The starting design is an antibody Fv modelled against the bacterial tellurite resistance protein TerB, where it lies across two helical stretches and an adjoining loop.

Target sequence: MAQWRDVAKAFALADGHISQKEVDVLRKALFADGRISKSELDFLKEIKKEATSSVQLLDALIADCEKSLD

Starting design: VH: EVQLVQSGAEVKKPGESLKISCKGSGYNFTSYPIGWVRQMPGKGLEWMGDIQPNIGFTTYSEKFKVQVTISADKSISTAYLQWSSLKASDTAMYYCARVRVRDEEALLMLFDYWGQGTLVTVSS VL: DIVMTQTPLSLSVTPGQPASISCRSSQSVEVFAGFHILHWYLQKPGQSPQLLIYKVSNRASGVPDRFSGSGSGTDFTLKISRVEAEDVGVYYCSQGFVISATFGQGTKVEIK

Backbone model:
Amino acid sequence: MAQWRDVAKAFALADGHISQKEVDVLRKALFADGRISKSELDFLKEIKKEATSSVQLLDALIADCEKSLD
Amino acid sequence: EVQLVQSGAEVKKPGESLKISCKGSGYNFTSYPIGWVRQMPGKGLEWMGDIQPNIGFTTYSEKFKVQVTISADKSISTAYLQWSSLKASDTAMYYCARVRVRDEEALLMLFDYWGQGTLVTVSS
Amino acid sequence: DIVMTQTPLSLSVTPGQPASISCRSSQSVEVFAGFHILHWYLQKPGQSPQLLIYKVSNRASGVPDRFSGSGSGTDFTLKISRVEAEDVGVYYCSQGFVISATFGQGTKVEIK
Repeated sequence: MAQWRDVAKAFALADGHISQKEVDVLRKALFADGRISKSELDFLKEIKKEATSSVQLLDALIADCEKSLD
Repeated sequence: EVQLVQSGAEVKKPGESLKISCKGSGYNFTSYPIGWVRQMPGKGLEWMGDIQPNIGFTTYSEKFKVQVTISADKSISTAYLQWSSLKASDTAMYYCARVRVRDEEALLMLFDYWGQGTLVTVSS
Repeated sequence: DIVMTQTPLSLSVTPGQPASISCRSSQSVEVFAGFHILHWYLQKPGQSPQLLIYKVSNRASGVPDRFSGSGSGTDFTLKISRVEAEDVGVYYCSQGFVISATFGQGTKVEIK
């Protein structure tokens, strides 16, 4: 089975549309151990590039990740 | 020896506030979410919500999100479940449980260690 | 929400005999190919729940090999090959992914 990132990405991008529910899933997955890494931030930016609509919902999450960067 | 130790039983009247606690030891408390699970008398288990204690991020079940507040104090390795105004229907056993976190399994809602429970009785 | 339905709700077993508990979900609990979010817990009388089986078939640490889990899609089974007195209690299946979790109603296992 692929890493949790592959699962979260597939769930979040199933139809290319980012909803608040998908942002909540990504946020909880990324902060599950209470820390954020640069590679996790890069993963989130990748999702933003691949989404086709409602990508602005990710901006608050990206900002939170940037503030929490180890 | 992971342990979750909960505060003692409570007997309350409707309308009173209450905050019960769950103290974690034997592991890095801030690295694991803590969930809360209700068990009404003679009934099954209901997930209420959880908190990641390092960053304070909470997730609530839709059923409970306006009924309780989940919080944590990471300096004393303690999570809390709180009511501002208890109802008789809040009479139940309340468990805290640790959410297992691993690279490939971090997204599972998998409760690997449980507290002993806190019995809350709300009656006139 | 995904509803988890257990059958039977109560089970009386002669010691040494097998037991089987069914859990059915209202929707598939397969999040990604081969990634099933189905777990089992045991709550012994007067005790807290304890993790028994995770991801369908993986035994938690310290769980005897007489316990096994199987299934896929919406249909899952917990089997106890030989019930012992210490196995009495209520068995719960659960599913959960990231922002939610739900439990079945529980199956009470007793010794007759």

All binding outcomes here are computed from the interfaces of predicted structures, and neither is measured. Binder residues carry the prefix H: (heavy chain) or L: (light chain), and unprefixed residues belong to the target. Numbering is sequential along each chain.

The light chain covers a hydrophobic patch formed by Val7, Ala10, Phe11 and Val25. CDR-H2 lies along the stretch from Arg27 to Gly34, with H:Asp50 forming a salt bridge to Lys28, while CDR-H3 reaches Trp4, Ala29, Ala32 and Asp33. Each variant is built on the running best and compared with it.

The first variant changes H:serine 31 to isoleucine in CDR-H1 and H:leucine 107 to isoleucine in CDR-H3. The serine grazes Ala32 and Asp33, and the leucine rests against Trp4 and Ala29. The pair is predicted to be strongly beneficial and is carried forward. H:Ile31 packs against Asp33, H:Ile107 adds Ala8, and the CDR-H2 hydrogen bonds move to the Phe31 backbone. Closer packing may explain the gain, though neither mutation can be credited alone.

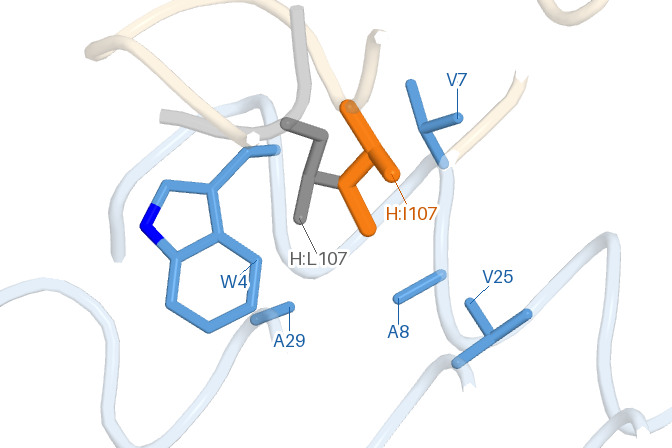
H:leucine 107 to isoleucine, with the old side chain gray, the new one orange, and target residues including Trp4, Ala8 and Ala29 blue. Throughout, dashed lines are the polar contacts of just the one model drawn; the text goes by what most predictions agree on, which may be fewer bonds.

The next variant combines H:glutamate 105 to serine in CDR-H3 with L:isoleucine 99 to leucine in CDR-L3. The glutamate brushes Gln3, Trp4 and Val7, while the isoleucine lies on Lys21, Asp24 and Val25. This is a much poorer predicted binder. It cannot be placed reliably on the target, so contacts offer no explanation.

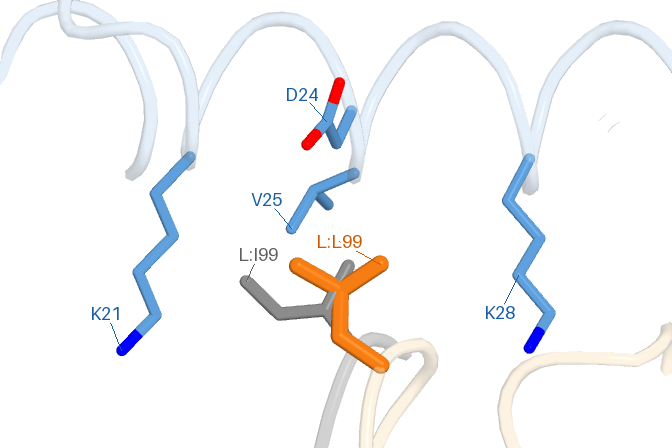
L:isoleucine 99 to leucine, beside Lys21, Asp24, Val25 and Lys28.

Mutating H:aspartate 50 to asparagine and L:phenylalanine 32 to asparagine alters the partner of Lys28 and the CDR-L1 ring that covers Ala10. The effect is predicted to be strongly deleterious. No dependable binding pose emerges. Asparagine supplies neither a negative charge nor a broad nonpolar face, so either loss could be responsible.

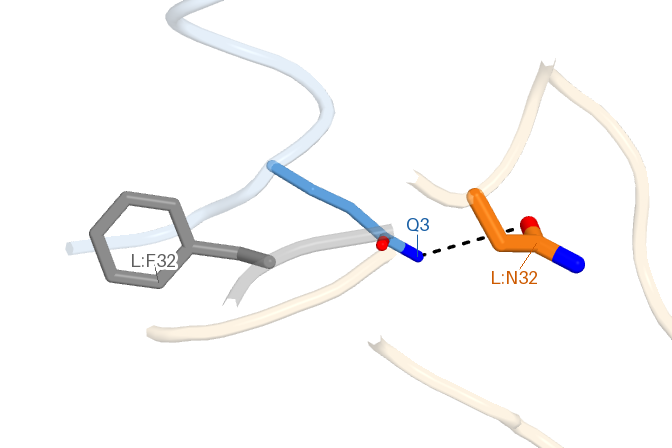
L:phenylalanine 32 to asparagine, with Gln3 drawn and the earlier binder superposed on the variant's pose.

H:valine 101 to alanine in CDR-H3 comes with L:phenylalanine 97 to serine in CDR-L3. The valine contacts Lys28, and the phenylalanine sits against Phe11 and Val25. Predicted binding falls sharply, and the pose becomes uncertain. Both replacements are smaller and probably leave nonpolar surface uncovered.

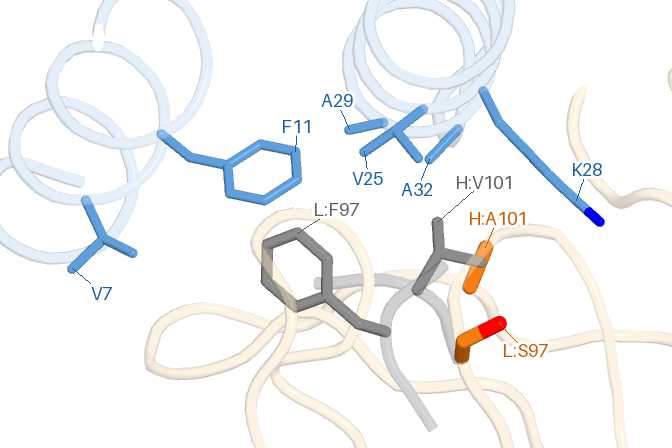
H:valine 101 to alanine and L:phenylalanine 97 to serine, near Phe11, Val25, Lys28 and Ala32.

Within CDR-L1, L:valine 31 to aspartate and L:phenylalanine 32 to tyrosine replace the residues touching Val7 and Ala10, respectively. The combination is predicted to be neutral and is not kept. Both new residues retain those contacts while CDR-L3 rearranges its own, suggesting that this part of the interface accepts some polarity.

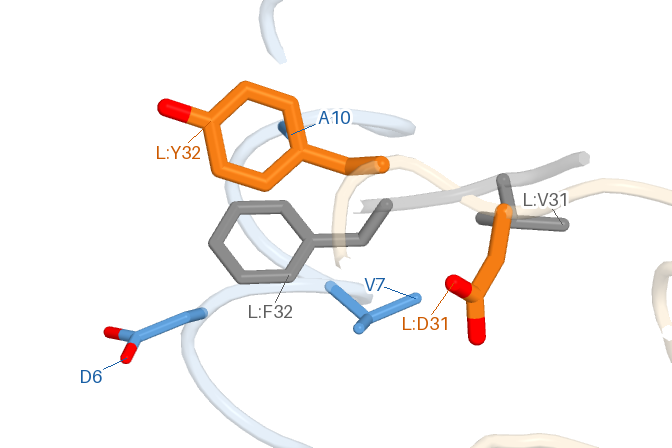
L:valine 31 to aspartate and L:phenylalanine 32 to tyrosine, beside Asp6, Val7 and Ala10.

Another variant pairs H:proline 33 to phenylalanine in CDR-H1 with L:phenylalanine 32 to tyrosine. The proline has no consistent target contact, whereas L:Phe32 touches Ala10. The result is a better predicted binder and becomes the running best. H:Phe33 packs against Lys28 and Ala32, L:Tyr32 spans Val7 and Ala10, and CDR-H2 shifts toward Gly34. The heavy-chain ring plausibly fills unused space beside the lysine's aliphatic stem, although the tyrosine may also contribute.

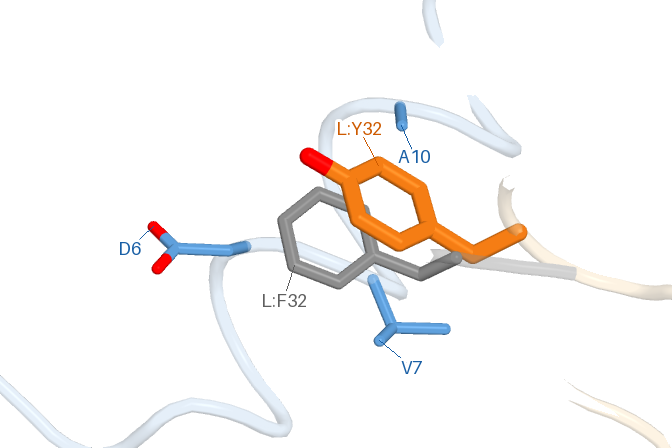
L:phenylalanine 32 to tyrosine, beside Asp6, Val7 and Ala10.

H:isoleucine 31 to threonine is then tried with H:arginine 102 to glycine in CDR-H3. The isoleucine contacts Asp33. The arginine lies against Trp4 and Ala32, hydrogen-bonds to the Ala29 backbone, and forms salt bridges with Asp33 and Glu40. These mutations are predicted to be strongly deleterious. H:Thr31 only skims Ala32, and H:Gly102 makes no lasting contact. Losing the arginine's network is the likely cause, perhaps compounded by glycine's flexibility.

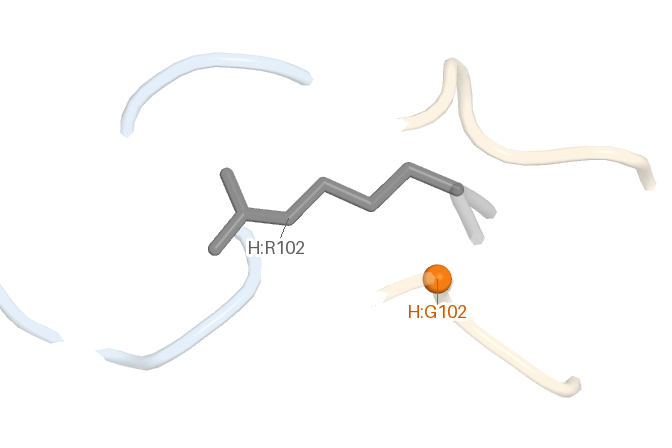
H:arginine 102 to glycine, with the earlier binder superposed on the variant's pose and no target residue near enough to draw.

H:phenylalanine 33 to leucine and L:isoleucine 99 to tyrosine replace the ring on Lys28 and Ala32 and the branched side chain on Asp24 and Val25. The variant is a poorer predicted binder. H:Leu33 keeps only Lys28, L:Tyr99 meets Lys21 instead, and CDR-H2 releases Gly34. Both replacements appear to fit the helix surface less closely.

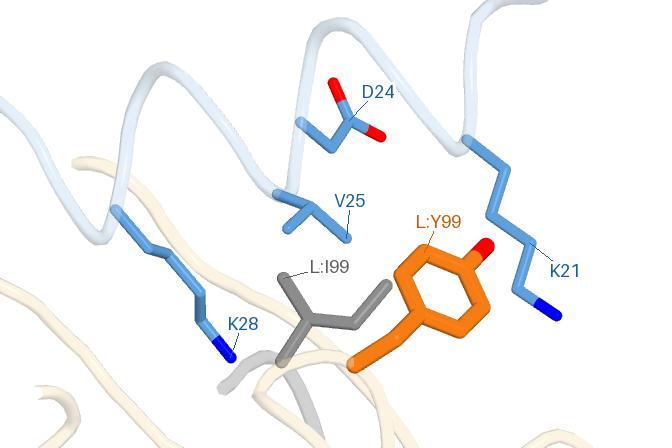
L:isoleucine 99 to tyrosine, beside Lys21, Asp24, Val25 and Lys28.

The next pair is H:arginine 102 to alanine and L:tyrosine 32 to arginine, affecting the network around Trp4, Asp33 and Glu40 and the cover over Val7 and Ala10. A much poorer predicted binder results. Both new residues make only glancing contacts. Alanine cannot pair with the acidic residues, and a charged side chain probably suits the small nonpolar patch poorly.

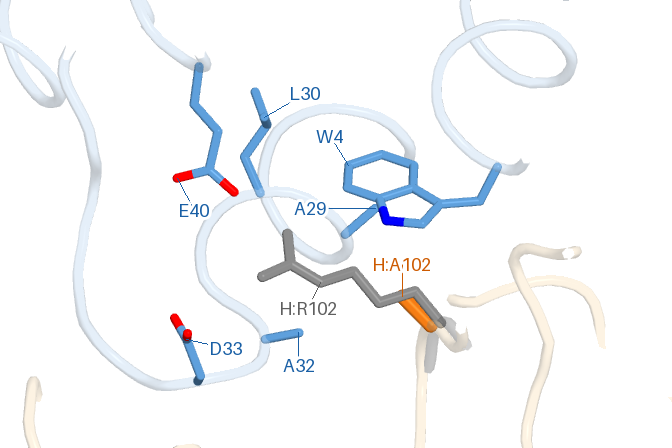
H:arginine 102 to alanine, with Trp4, Ala29, Ala32, Asp33 and Glu40.

H:asparagine 54 to methionine in CDR-H2 accompanies H:valine 101 to phenylalanine. The asparagine hydrogen-bonds to the Gly34 backbone, and the valine touches Lys28 and Ala32. Together they are predicted to be strongly deleterious. H:Met54 touches Gly34 without the hydrogen bond, and H:Phe101 loses Ala32. The missing polar anchor, a ring too bulky for the site, or both may account for this.

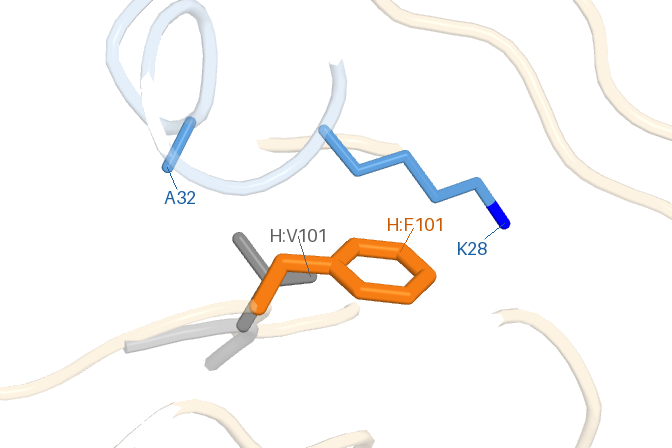
H:valine 101 to phenylalanine, beside Lys28 and Ala32.

H:arginine 102 to lysine alters the partner of Asp33 and Glu40, while L:isoleucine 99 to asparagine alters the contact with Asp24 and Val25. Predicted binding is much poorer. H:Lys102 preserves most of the arginine's interactions but not the Asp33 salt bridge, and L:Asn99 merely brushes Lys21 and Val25. A single ammonium group may be unable to span both acids as guanidinium does, but the lost light-chain packing could matter as much.

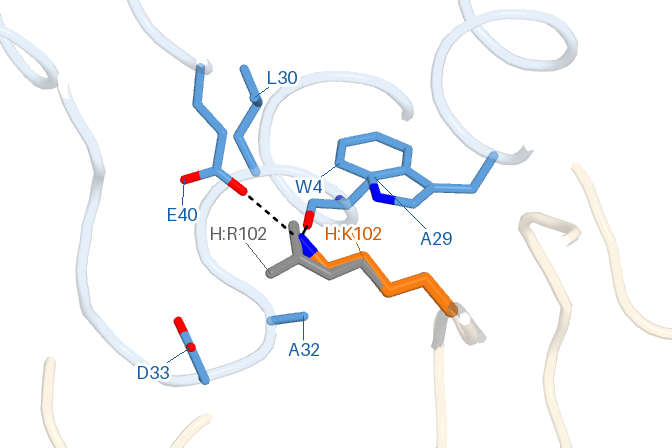
H:arginine 102 to lysine, with Trp4, Ala29, Asp33 and Glu40.

H:alanine 106 to serine in CDR-H3 is combined with L:tyrosine 32 to leucine. The alanine grazes Trp4, and the tyrosine covers Val7 and Ala10. The change is predicted to be neutral, leaving the running best in place. H:Ser106 lightly touches Trp4 and Val7, L:Leu32 retains Ala10, and H:Arg102 gains a hydrogen bond to the Leu30 backbone. Small gains and losses may cancel.

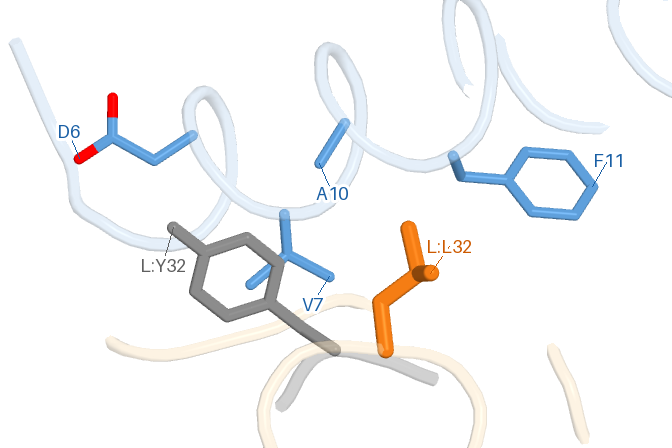
L:tyrosine 32 to leucine, beside Asp6, Val7, Ala10 and Phe11.

With H:arginine 102 to tyrosine and L:phenylalanine 97 to methionine, the residues replaced are those bridging Asp33 and Glu40 and resting on Phe11 and Val25. This variant is a much poorer predicted binder. H:Tyr102 keeps only Trp4, and L:Met97 finds no stable contact. The ring cannot reproduce the salt bridges, and flexible methionine may fill the hydrophobic site less well than phenylalanine.

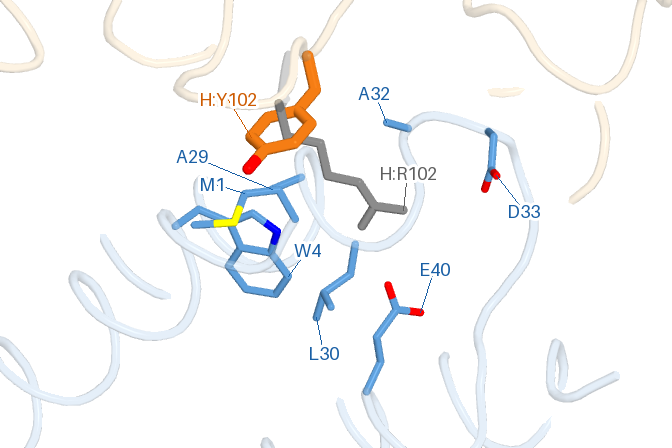
H:arginine 102 to tyrosine, with Trp4, Ala32, Asp33 and Glu40.

H:aspartate 50 to phenylalanine and L:valine 31 to lysine change the salt-bridge partner of Lys28 and a residue that now only grazes Val7. The pair is predicted to be strongly deleterious, with no well-defined pose. Leaving Lys28 without its countercharge is a plausible cause, though the added lysine is not tested separately.

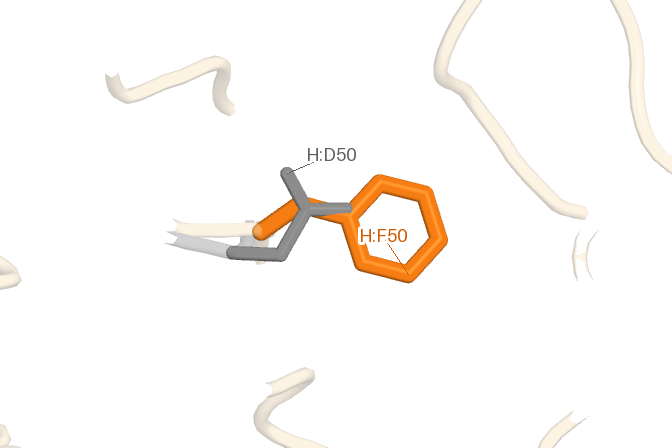
H:aspartate 50 to phenylalanine, with the earlier binder superposed on the variant's pose and no target residue near enough to draw.

H:isoleucine 31 to serine restores the starting residue at the contact with Asp33, and H:alanine 106 to serine changes a marginal contact with Trp4. This combination is predicted to be beneficial and becomes the running best. H:Ser31 still packs against Asp33, and H:Ser106 skims Trp4 and Val7. A hydroxyl may be a better neighbour for Asp33 than a hydrocarbon, but the contacts do not clearly explain the gain.

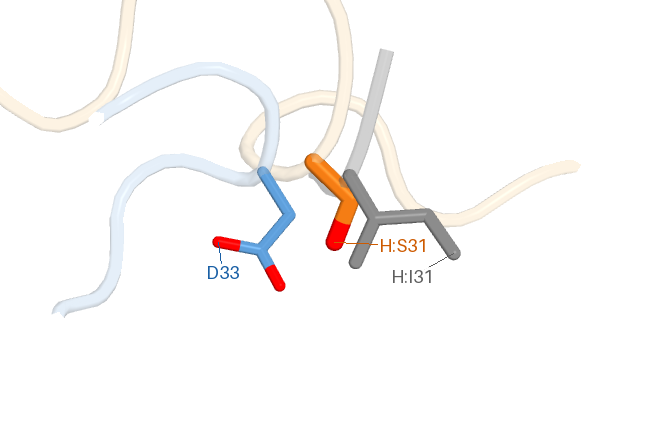
H:isoleucine 31 to serine, beside Asp33.

In CDR-H2, H:aspartate 50 to serine and H:isoleucine 55 to threonine replace the partners of Lys28 and Phe31. Predicted binding drops steeply, and the Fv has no reliable placement. The loss of negative charge again offers a likely reason, alongside reduced nonpolar contact with Phe31.

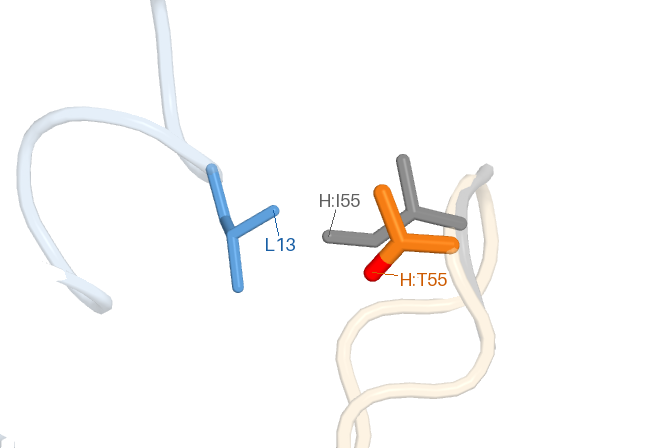
H:isoleucine 55 to threonine, with Leu13 drawn and the earlier binder superposed on the variant's pose.

H:phenylalanine 33 to aspartate and L:tyrosine 32 to isoleucine exchange the rings lying on Lys28 and Ala32 and on Val7 and Ala10. The variant is predicted to be deleterious. H:Asp33 forms a salt bridge with Lys28 but loses Ala32, and L:Ile32 holds only Val7. Since H:Asp50 already pairs with that lysine, a second acid may not repay the lost packing.

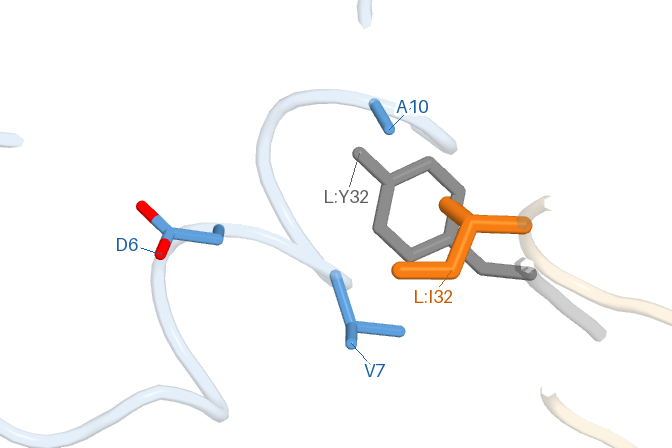
L:tyrosine 32 to isoleucine, beside Asp6, Val7 and Ala10.

The best design overall carries H:proline 33 to phenylalanine, H:alanine 106 to serine, H:leucine 107 to isoleucine and L:phenylalanine 32 to tyrosine. It is a much better predicted binder than the starting design, and its interface is modelled with confidence.

Final design: VH: EVQLVQSGAEVKKPGESLKISCKGSGYNFTSYFIGWVRQMPGKGLEWMGDIQPNIGFTTYSEKFKVQVTISADKSISTAYLQWSSLKASDTAMYYCARVRVRDEESILMLFDYWGQGTLVTVSS VL: DIVMTQTPLSLSVTPGQPASISCRSSQSVEVYAGFHILHWYLQKPGQSPQLLIYKVSNRASGVPDRFSGSGSGTDFTLKISRVEAEDVGVYYCSQGFVISATFGQGTKVEIK

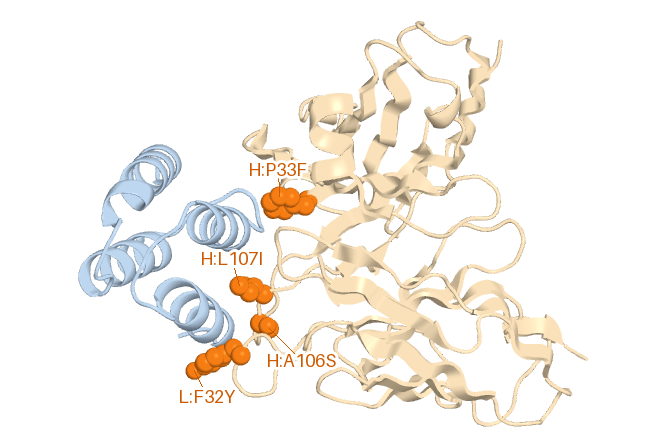
The whole final complex, with the target pale blue, the binder pale orange, and side chains that differ from the start as orange spheres.

Against TerB, the predictions favor two charged anchors surrounded by close packing, although the paired mutations make each position's role an inference. H:Asp50 supplies a negative charge for Lys28, flanked by an aromatic ring at H:33 and a compact valine at H:101. H:Arg102 lies against Trp4 while bridging Asp33 and Glu40. Around these, the favored residues are aromatic L:Phe97 on Phe11 and Val25, branched L:Ile99 on Val25, branched H:Ile107 on Trp4 and Ala8, and hydrogen-bonding H:Asn54 at Gly34. Small polar serines suit H:31 and H:106, and L:32 appears to accept phenylalanine, tyrosine or leucine over Ala10.

The predictions argue against replacing either anchor, since every variant that does so fares much worse, even the one with lysine at H:102. They also disfavor variants that shrink or enlarge H:Val101, remove the ring from H:33 or L:97, or exchange L:Ile99 for a polar or differently shaped side chain.